# Nanobody variants against a bacterial DUF2620 domain-containing protein

Target sequence: MIRIGVAGLKKDLTEKTIIENGNGNFEVLVTTDMDAAKKIKKGELDYYFGACNSGGGAAISILIGMIGYGKCSTVAKAGGSAPDKDQIKKLLAEGKVAFGMSVENIEKTVPVLLESILESK

Starting nanobody, numbered sequentially along the chain: EVQLVESGGGLVQPGGSLRLSCAASGFTSGLGAMGWFRQAPGQEREFVAYIVLFGGATDYSDSARGRFTISRDNAKNTVYLQMNSLKPEDTGVYFCAAIDDRSEDKNDIFDYWGQGTQVTVSS

Co-folded model of the target and the binder:
């Protein structure tokens, strides 16, 4: 089971989206960004998904300080589309494990993240 | 409008030290974190250092760790980069950057960038 920490805004929607699209491959912990960061450092979580209003760095700012700049990214969109799966796979190959997004893009973005993670295993 | 102004760059010999400052203005209560990046001619901008403004968690690039220290002056809305044991490879323009939760959705983690300050390490 791949373990995902979820925090930020609309975290119940993020959890629901993971469960509905994960085909039983993911375990979700709904928590705070600080707790998720600690658990990633300890190897108790594999990934972090967080949402904020803008989709900029605010959802991952604590993660950057605790697990490192190189392990975090925003999954921002240009033009309102879901992120490209190839872009996500590149981020995963670079070691990114913490992903920030805007709240209105949770339902479009999370399925692509989940699929990309499964295809990178 | 948030504005970031860097200062403290200059010419220094290898092994020397510089202290960069980044003064932030125009913010109310929205800045959560700040960082430093650098860019040498013909190179991509690279991460140097990062600090969470409340709580103080920090991160450094491998090239900066052990030589550079990022800090905040609580009294002056200013973030510093103390650079020790400077090497010619540290030459470049150093940019301050900040995260604010008011910006539009973007492809970049950081919402605001300064204009940069030149650091030159040469004999």

All structures and binding outcomes here are computed predictions, not measurements.

## 1. Position 106

Is the nanobody predicted to bind better or worse after swapping K to L at position 106?

Result: Worse, so the starting design remains the parent sequence. In CDR3, K106 has no steady target contact, while L106 only grazes the target's A76 and K77. These contacts do not explain the decline.

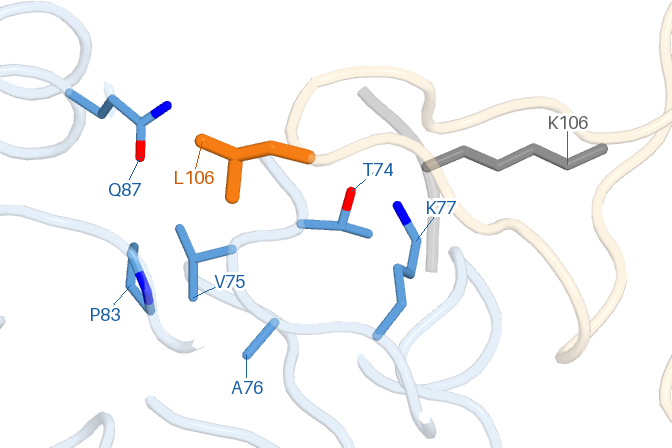
K to L at position 106, with the old binder overlaid on the new pose, the old side chain gray, the new orange, and target residues including A76 and K77 blue. Each close-up shows one of several predicted models, with close polar atoms joined by dashes; the discussion ignores those that don't recur across predictions.

## 2. Positions 52 and 99

With V to M at position 52 and I to Y at position 99, is predicted binding weaker than the parent's?

Result: Yes, far weaker. In the parent, V52 in CDR2 rests against target I62, and I99 in CDR3 against target G57 and S61. The variant cannot be placed confidently. Either larger side chain may crowd the interface.

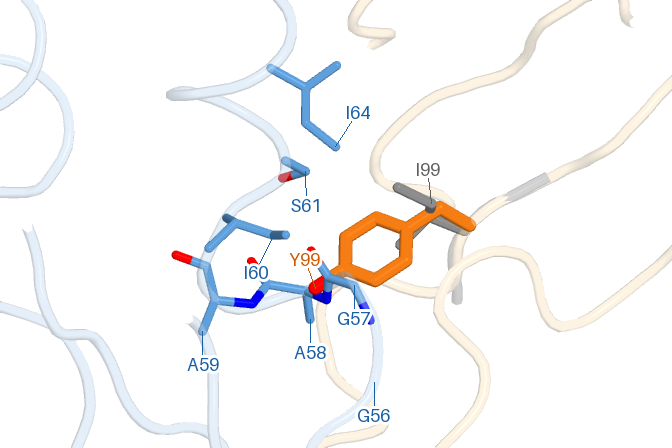
I to Y at position 99, overlaid on the parent's pose near target G57 and S61.

## 3. Position 110

What is the predicted binding consequence of F to L at position 110?

Result: Decline, and a large one. F110 in CDR3 lies against target Y69, and with leucine no reliable binding arrangement emerges. The aromatic ring may support that contact or the loop's shape.

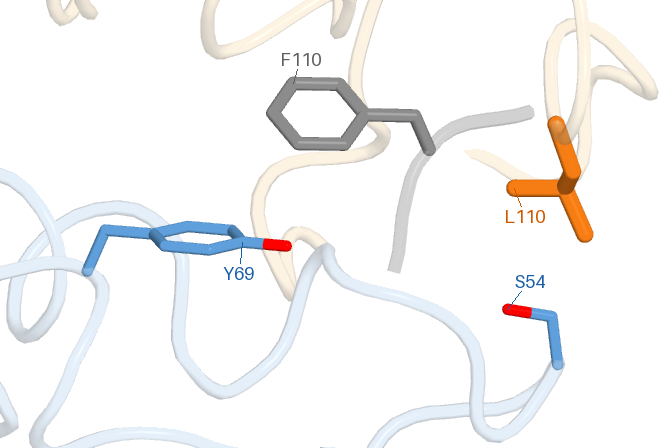
F to L at position 110, overlaid on the parent's pose with target S54 and Y69.

## 4. Positions 58 and 59

Suppose you introduce T to N at position 58 and D to G at position 59. What happens to modelled binding?

Result: It decreases sharply. In the parent's CDR2, T58 brushes target G65, while D59 meets target G68 and hydrogen-bonds to the Y69 backbone. The variant's placement is uncertain. Losing that bond is a plausible cause, though neither swap is isolated.

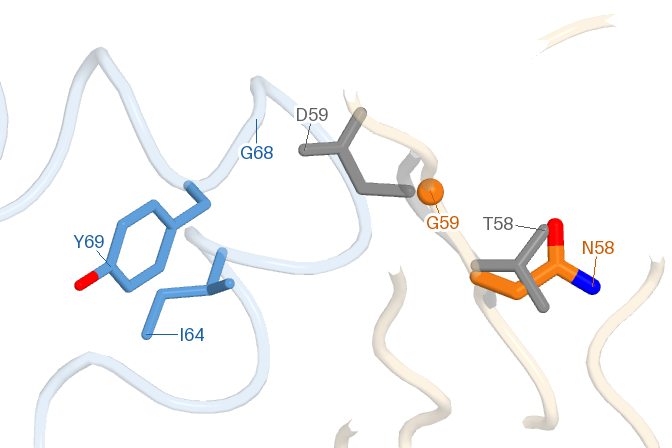
T to N at position 58 and D to G at position 59, on the parent's pose near target G68 and Y69.

## 5. Positions 99 and 105

Is a variant with I to M at position 99 and D to N at position 105 expected to bind more tightly than the parent?

Result: No, far less tightly. The parent's I99 sits against target G57 and S61, while D105 only skims target S54 and K77. The variant yields no dependable complex. Isoleucine's branched shape may matter, but either swap could contribute.

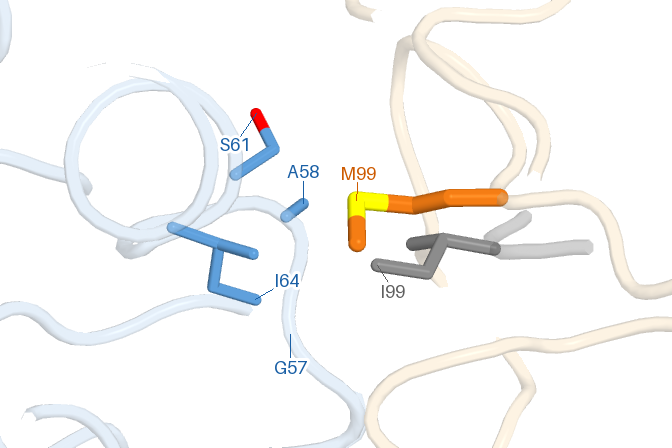
I to M at position 99, near target G57 and S61.

## 6. Position 104

Would swapping E to T at position 104 improve predicted binding?

Result: Yes, an improvement, and this variant becomes the parent sequence. Both side chains at this CDR3 position make only marginal contact with target S54, which leaves the gain unexplained.

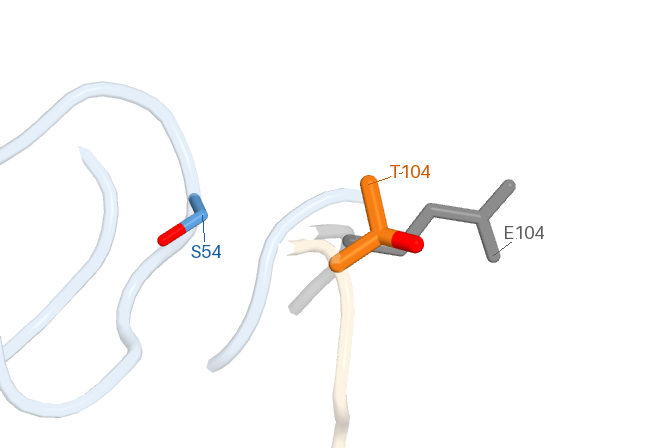
E to T at position 104, beside target S54.

## 7. Positions 58 and 109

Is modelled binding better or worse after T to H at position 58 and I to R at position 109?

Result: Far worse. The parent's T58 hardly reaches target G65, but I109 in CDR3 nestles against target I60 and I64 and forms a backbone-to-backbone hydrogen bond with G57. The variant has no convincing placement. Charged arginine probably suits this hydrophobic patch poorly, although histidine may share the blame.

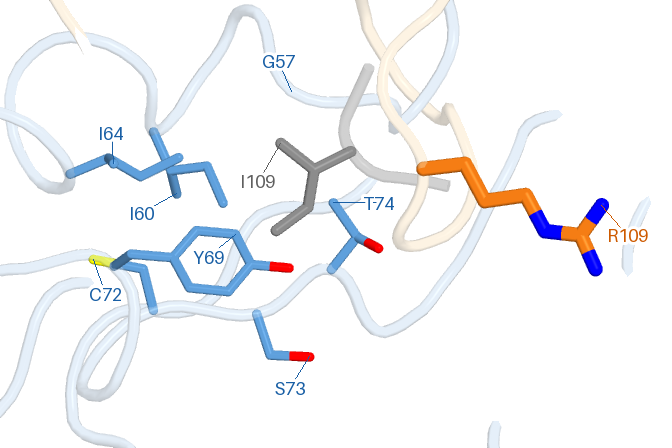
I to R at position 109, on the parent's pose near target G57, I60 and I64.

## 8. Position 59

Is a variant with D to R at position 59 predicted to bind less well than the parent?

Result: Yes, much less well. D59 contacts target G68 and the Y69 backbone, whereas arginine leaves the complex uncertain. A long, positive side chain seemingly cannot stand in for the short acidic one.

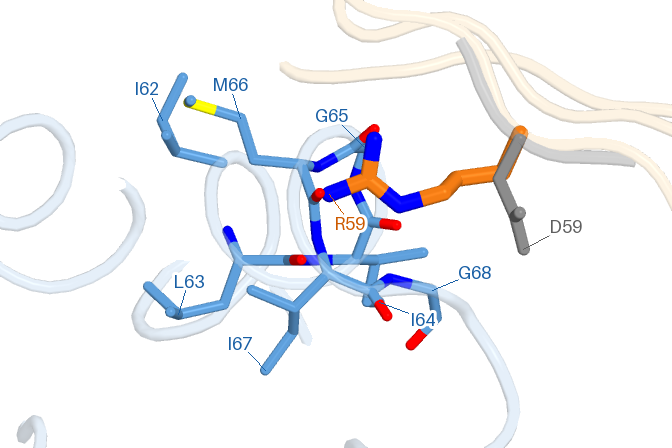
D to R at position 59, on the parent's pose near target G65 and G68.

## 9. Positions 52 and 101

Which word describes the predicted effect on binding of V to L at position 52 with D to Y at position 101?

Result: Improvement, and both swaps join the parent sequence. L52 keeps valine's contact with target I62 and adds S61. In CDR3, D101 only grazes target A58, whereas Y101 lies against A58 and S61 and hydrogen-bonds to S61. The binder's N107 also gains contact with target K77. Tyrosine's broad ring plausibly suits the small side chains of A58 and S61, but this variant alone cannot divide the credit.

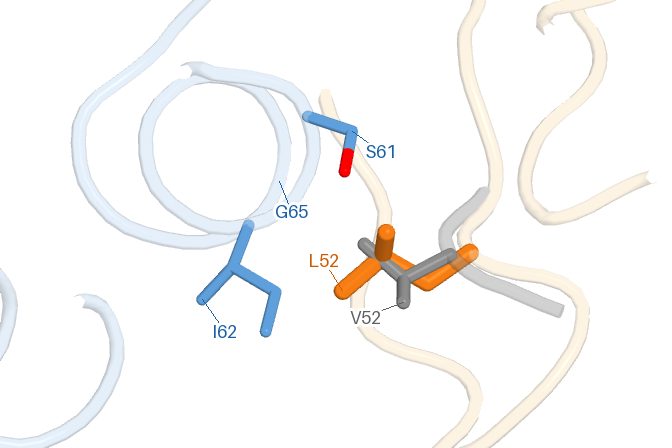
V to L at position 52, near target S61 and I62.

## 10. Positions 101 and 109

You introduce Y to L at position 101 and I to L at position 109. What happens to predicted binding?

Result: It stays about level, and the parent is kept. L101 retains target A58 but loses S61. L109 preserves the bond to target G57 and the contact with I60, adding I64, Y69 and T74. Elsewhere, binder K106 gains target A78, while binder N107 loses target K77. Gains and losses may cancel.

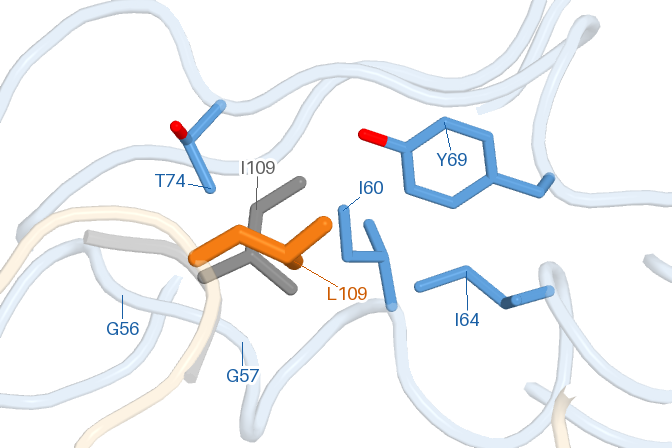
I to L at position 109, among target I60, I64, Y69 and T74.

## 11. Position 52

With L to V at position 52, is the variant expected to bind more tightly than the parent?

Result: No, about as tightly, so L52 stays. Valine gives up target S61 but still meets I62. Since this reversal matters so little, Y101 probably supplies most of the gain in variant 9.

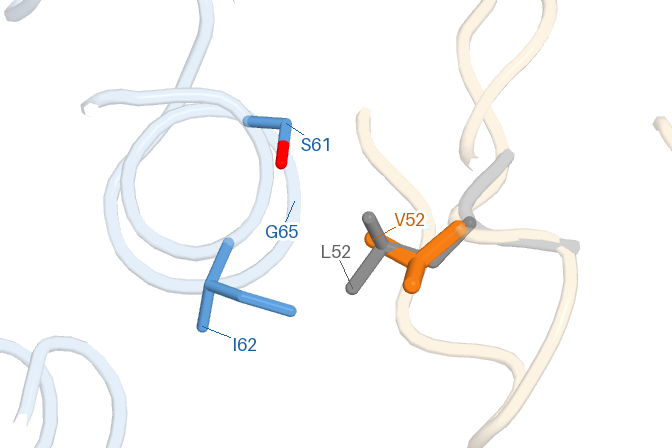
L to V at position 52, near target S61 and I62.

## 12. Position 110

Would swapping F to V at position 110 improve modelled binding?

Result: No, a large setback. F110 only brushes target Y69 in this parent, yet valine gives no trustworthy complex. So slight a contact hardly explains the loss. Since leucine also fares badly, the ring may help hold CDR3 in shape.

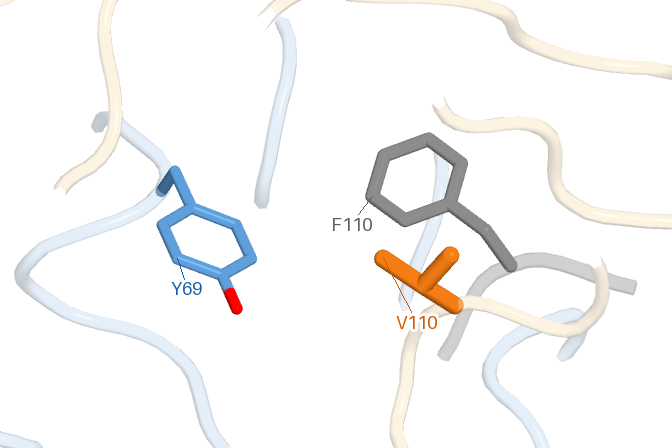
F to V at position 110, beside target Y69.

## 13. Position 50

Is predicted binding better or worse after Y to L at position 50?

Result: Far worse. Y50 in CDR2 covers S61, I64 and G65 on a target helix and hydrogen-bonds to the S61 backbone. The variant cannot be positioned reliably, probably because leucine has neither the flat ring nor the hydroxyl.

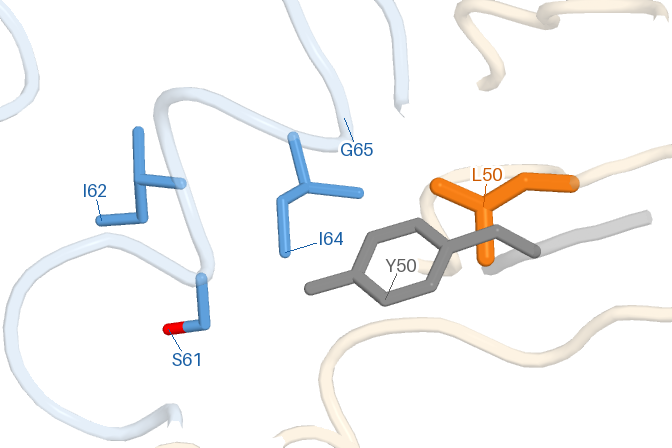
Y to L at position 50, near target S61, I64 and G65.

## 14. Position 59

With D to F at position 59, is the variant predicted to bind less well than the parent?

Result: Yes, far less well. F59 meets target G65 instead of G68, the bond to the Y69 backbone disappears, and the nanobody shifts. Binder L52 loses target S61 and I62, and binder A57 loses G65. New contacts, from T104 to target A78 and from I109 to target I64 and Y69, apparently cannot compensate. Together with the glycine and arginine variants, this suggests that aspartate's short reach and hydrogen bond matter.

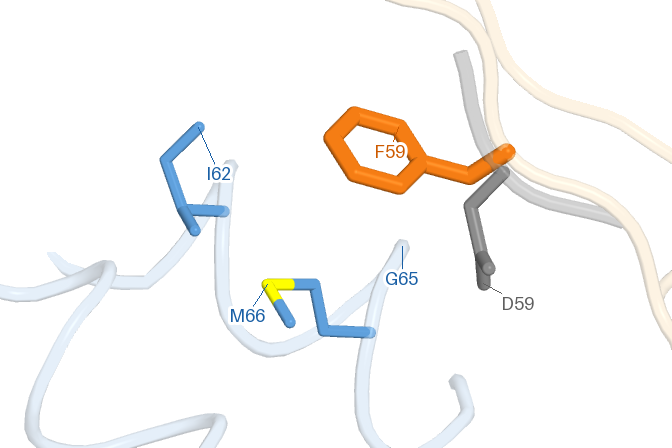
D to F at position 59, with the old binder overlaid on the new pose near target I62, G65 and M66.

## 15. Position 104

What is the expected binding consequence of T to D at position 104?

Result: None, roughly, and T104 stays. Both residues just skim target S54. Because aspartate is acidic too, threonine's earlier advantage over glutamate is unlikely to reflect charge alone. Shorter length may matter.

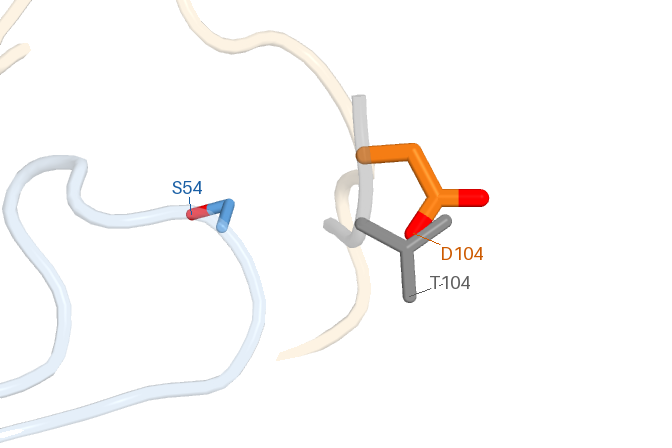
T to D at position 104, beside target S54.

## 16. Positions 52 and 108

Suppose you introduce L to D at position 52 and D to G at position 108. What happens to computed binding?

Result: It decreases. L52 rests against target S61 and I62, whereas D52 scarcely reaches I62. In CDR3, G108 keeps aspartate's faint contacts with target G56 and G57 and also brushes T74, while binder I109 gains target I64. A charge beside hydrophobic I62 may be costly, as may a more flexible loop.

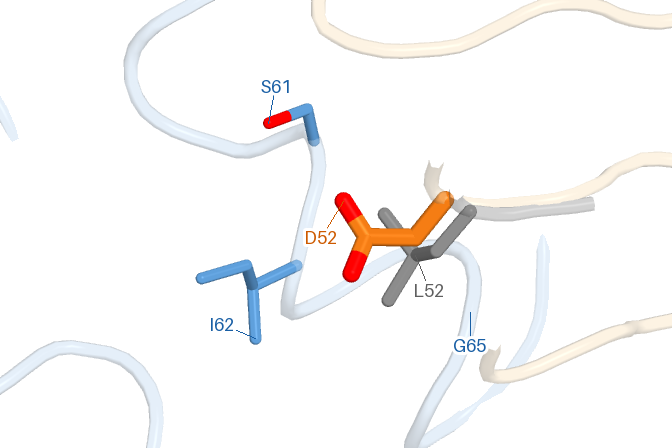
L to D at position 52, near target S61 and I62.

## 17. Positions 50 and 108

Is a variant with Y to L at position 50 and D to L at position 108 predicted to bind more tightly than the parent?

Result: No, far less tightly. The parent's Y50 lies across target S61, I64 and G65, while D108 only grazes target G56 and G57. No clear binding arrangement emerges for the variant. Leucine at 50 is already very damaging alone, and L108 does not rescue it.

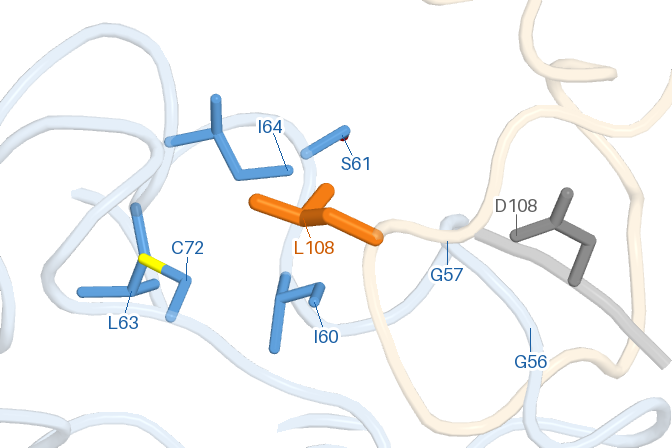
D to L at position 108, on the parent's pose near target G56 and G57.

## What this target wants from a binder

The best design carries V to L at position 52, D to Y at position 101 and E to T at position 104. It is predicted to bind far better than the start, with a confidently modelled interface.

Final sequence: EVQLVESGGGLVQPGGSLRLSCAASGFTSGLGAMGWFRQAPGQEREFVAYILLFGGATDYSDSARGRFTISRDNAKNTVYLQMNSLKPEDTGVYFCAAIDYRSTDKNDIFDYWGQGTQVTVSS

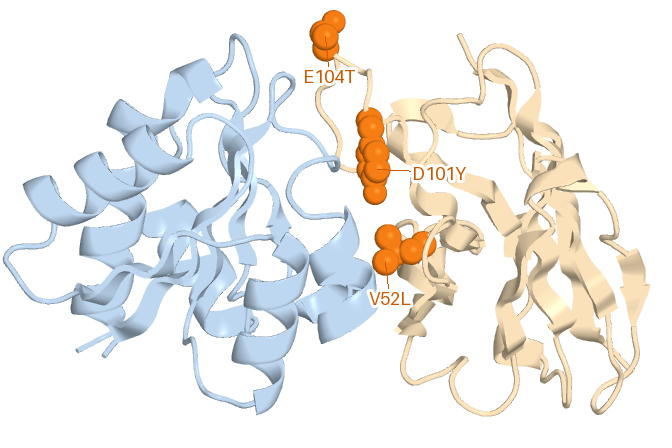
The whole final complex, with the target pale blue, the binder pale orange and side chains that differ from the start as orange spheres.

The predictions favor a binder that covers the target's helical S61, I62, I64 and G65 and hydrogen-bonds to exposed backbone. In CDR2, that means tyrosine at 50, aspartate at 59 and a modest hydrophobic residue, leucine or valine, at 52. Binder A57 meets target G65, and framework F37 and F47 meet target Y69, though no variant tests these three.

In CDR3, the predictions favor isoleucine at 99, tyrosine over aspartate at 101, an aliphatic residue at 109 against target I60, and phenylalanine at 110. Leucines at 101 and 109 are tolerated together. At 104, threonine or aspartate is preferable to glutamate.

The clearest things to avoid are replacing the binder's Y50 or F110 with a smaller aliphatic residue and putting a bulky one in place of D59. Larger or more flexible residues at 99 and charges at 52 or 109 also look unfavorable, although that evidence comes only from paired swaps.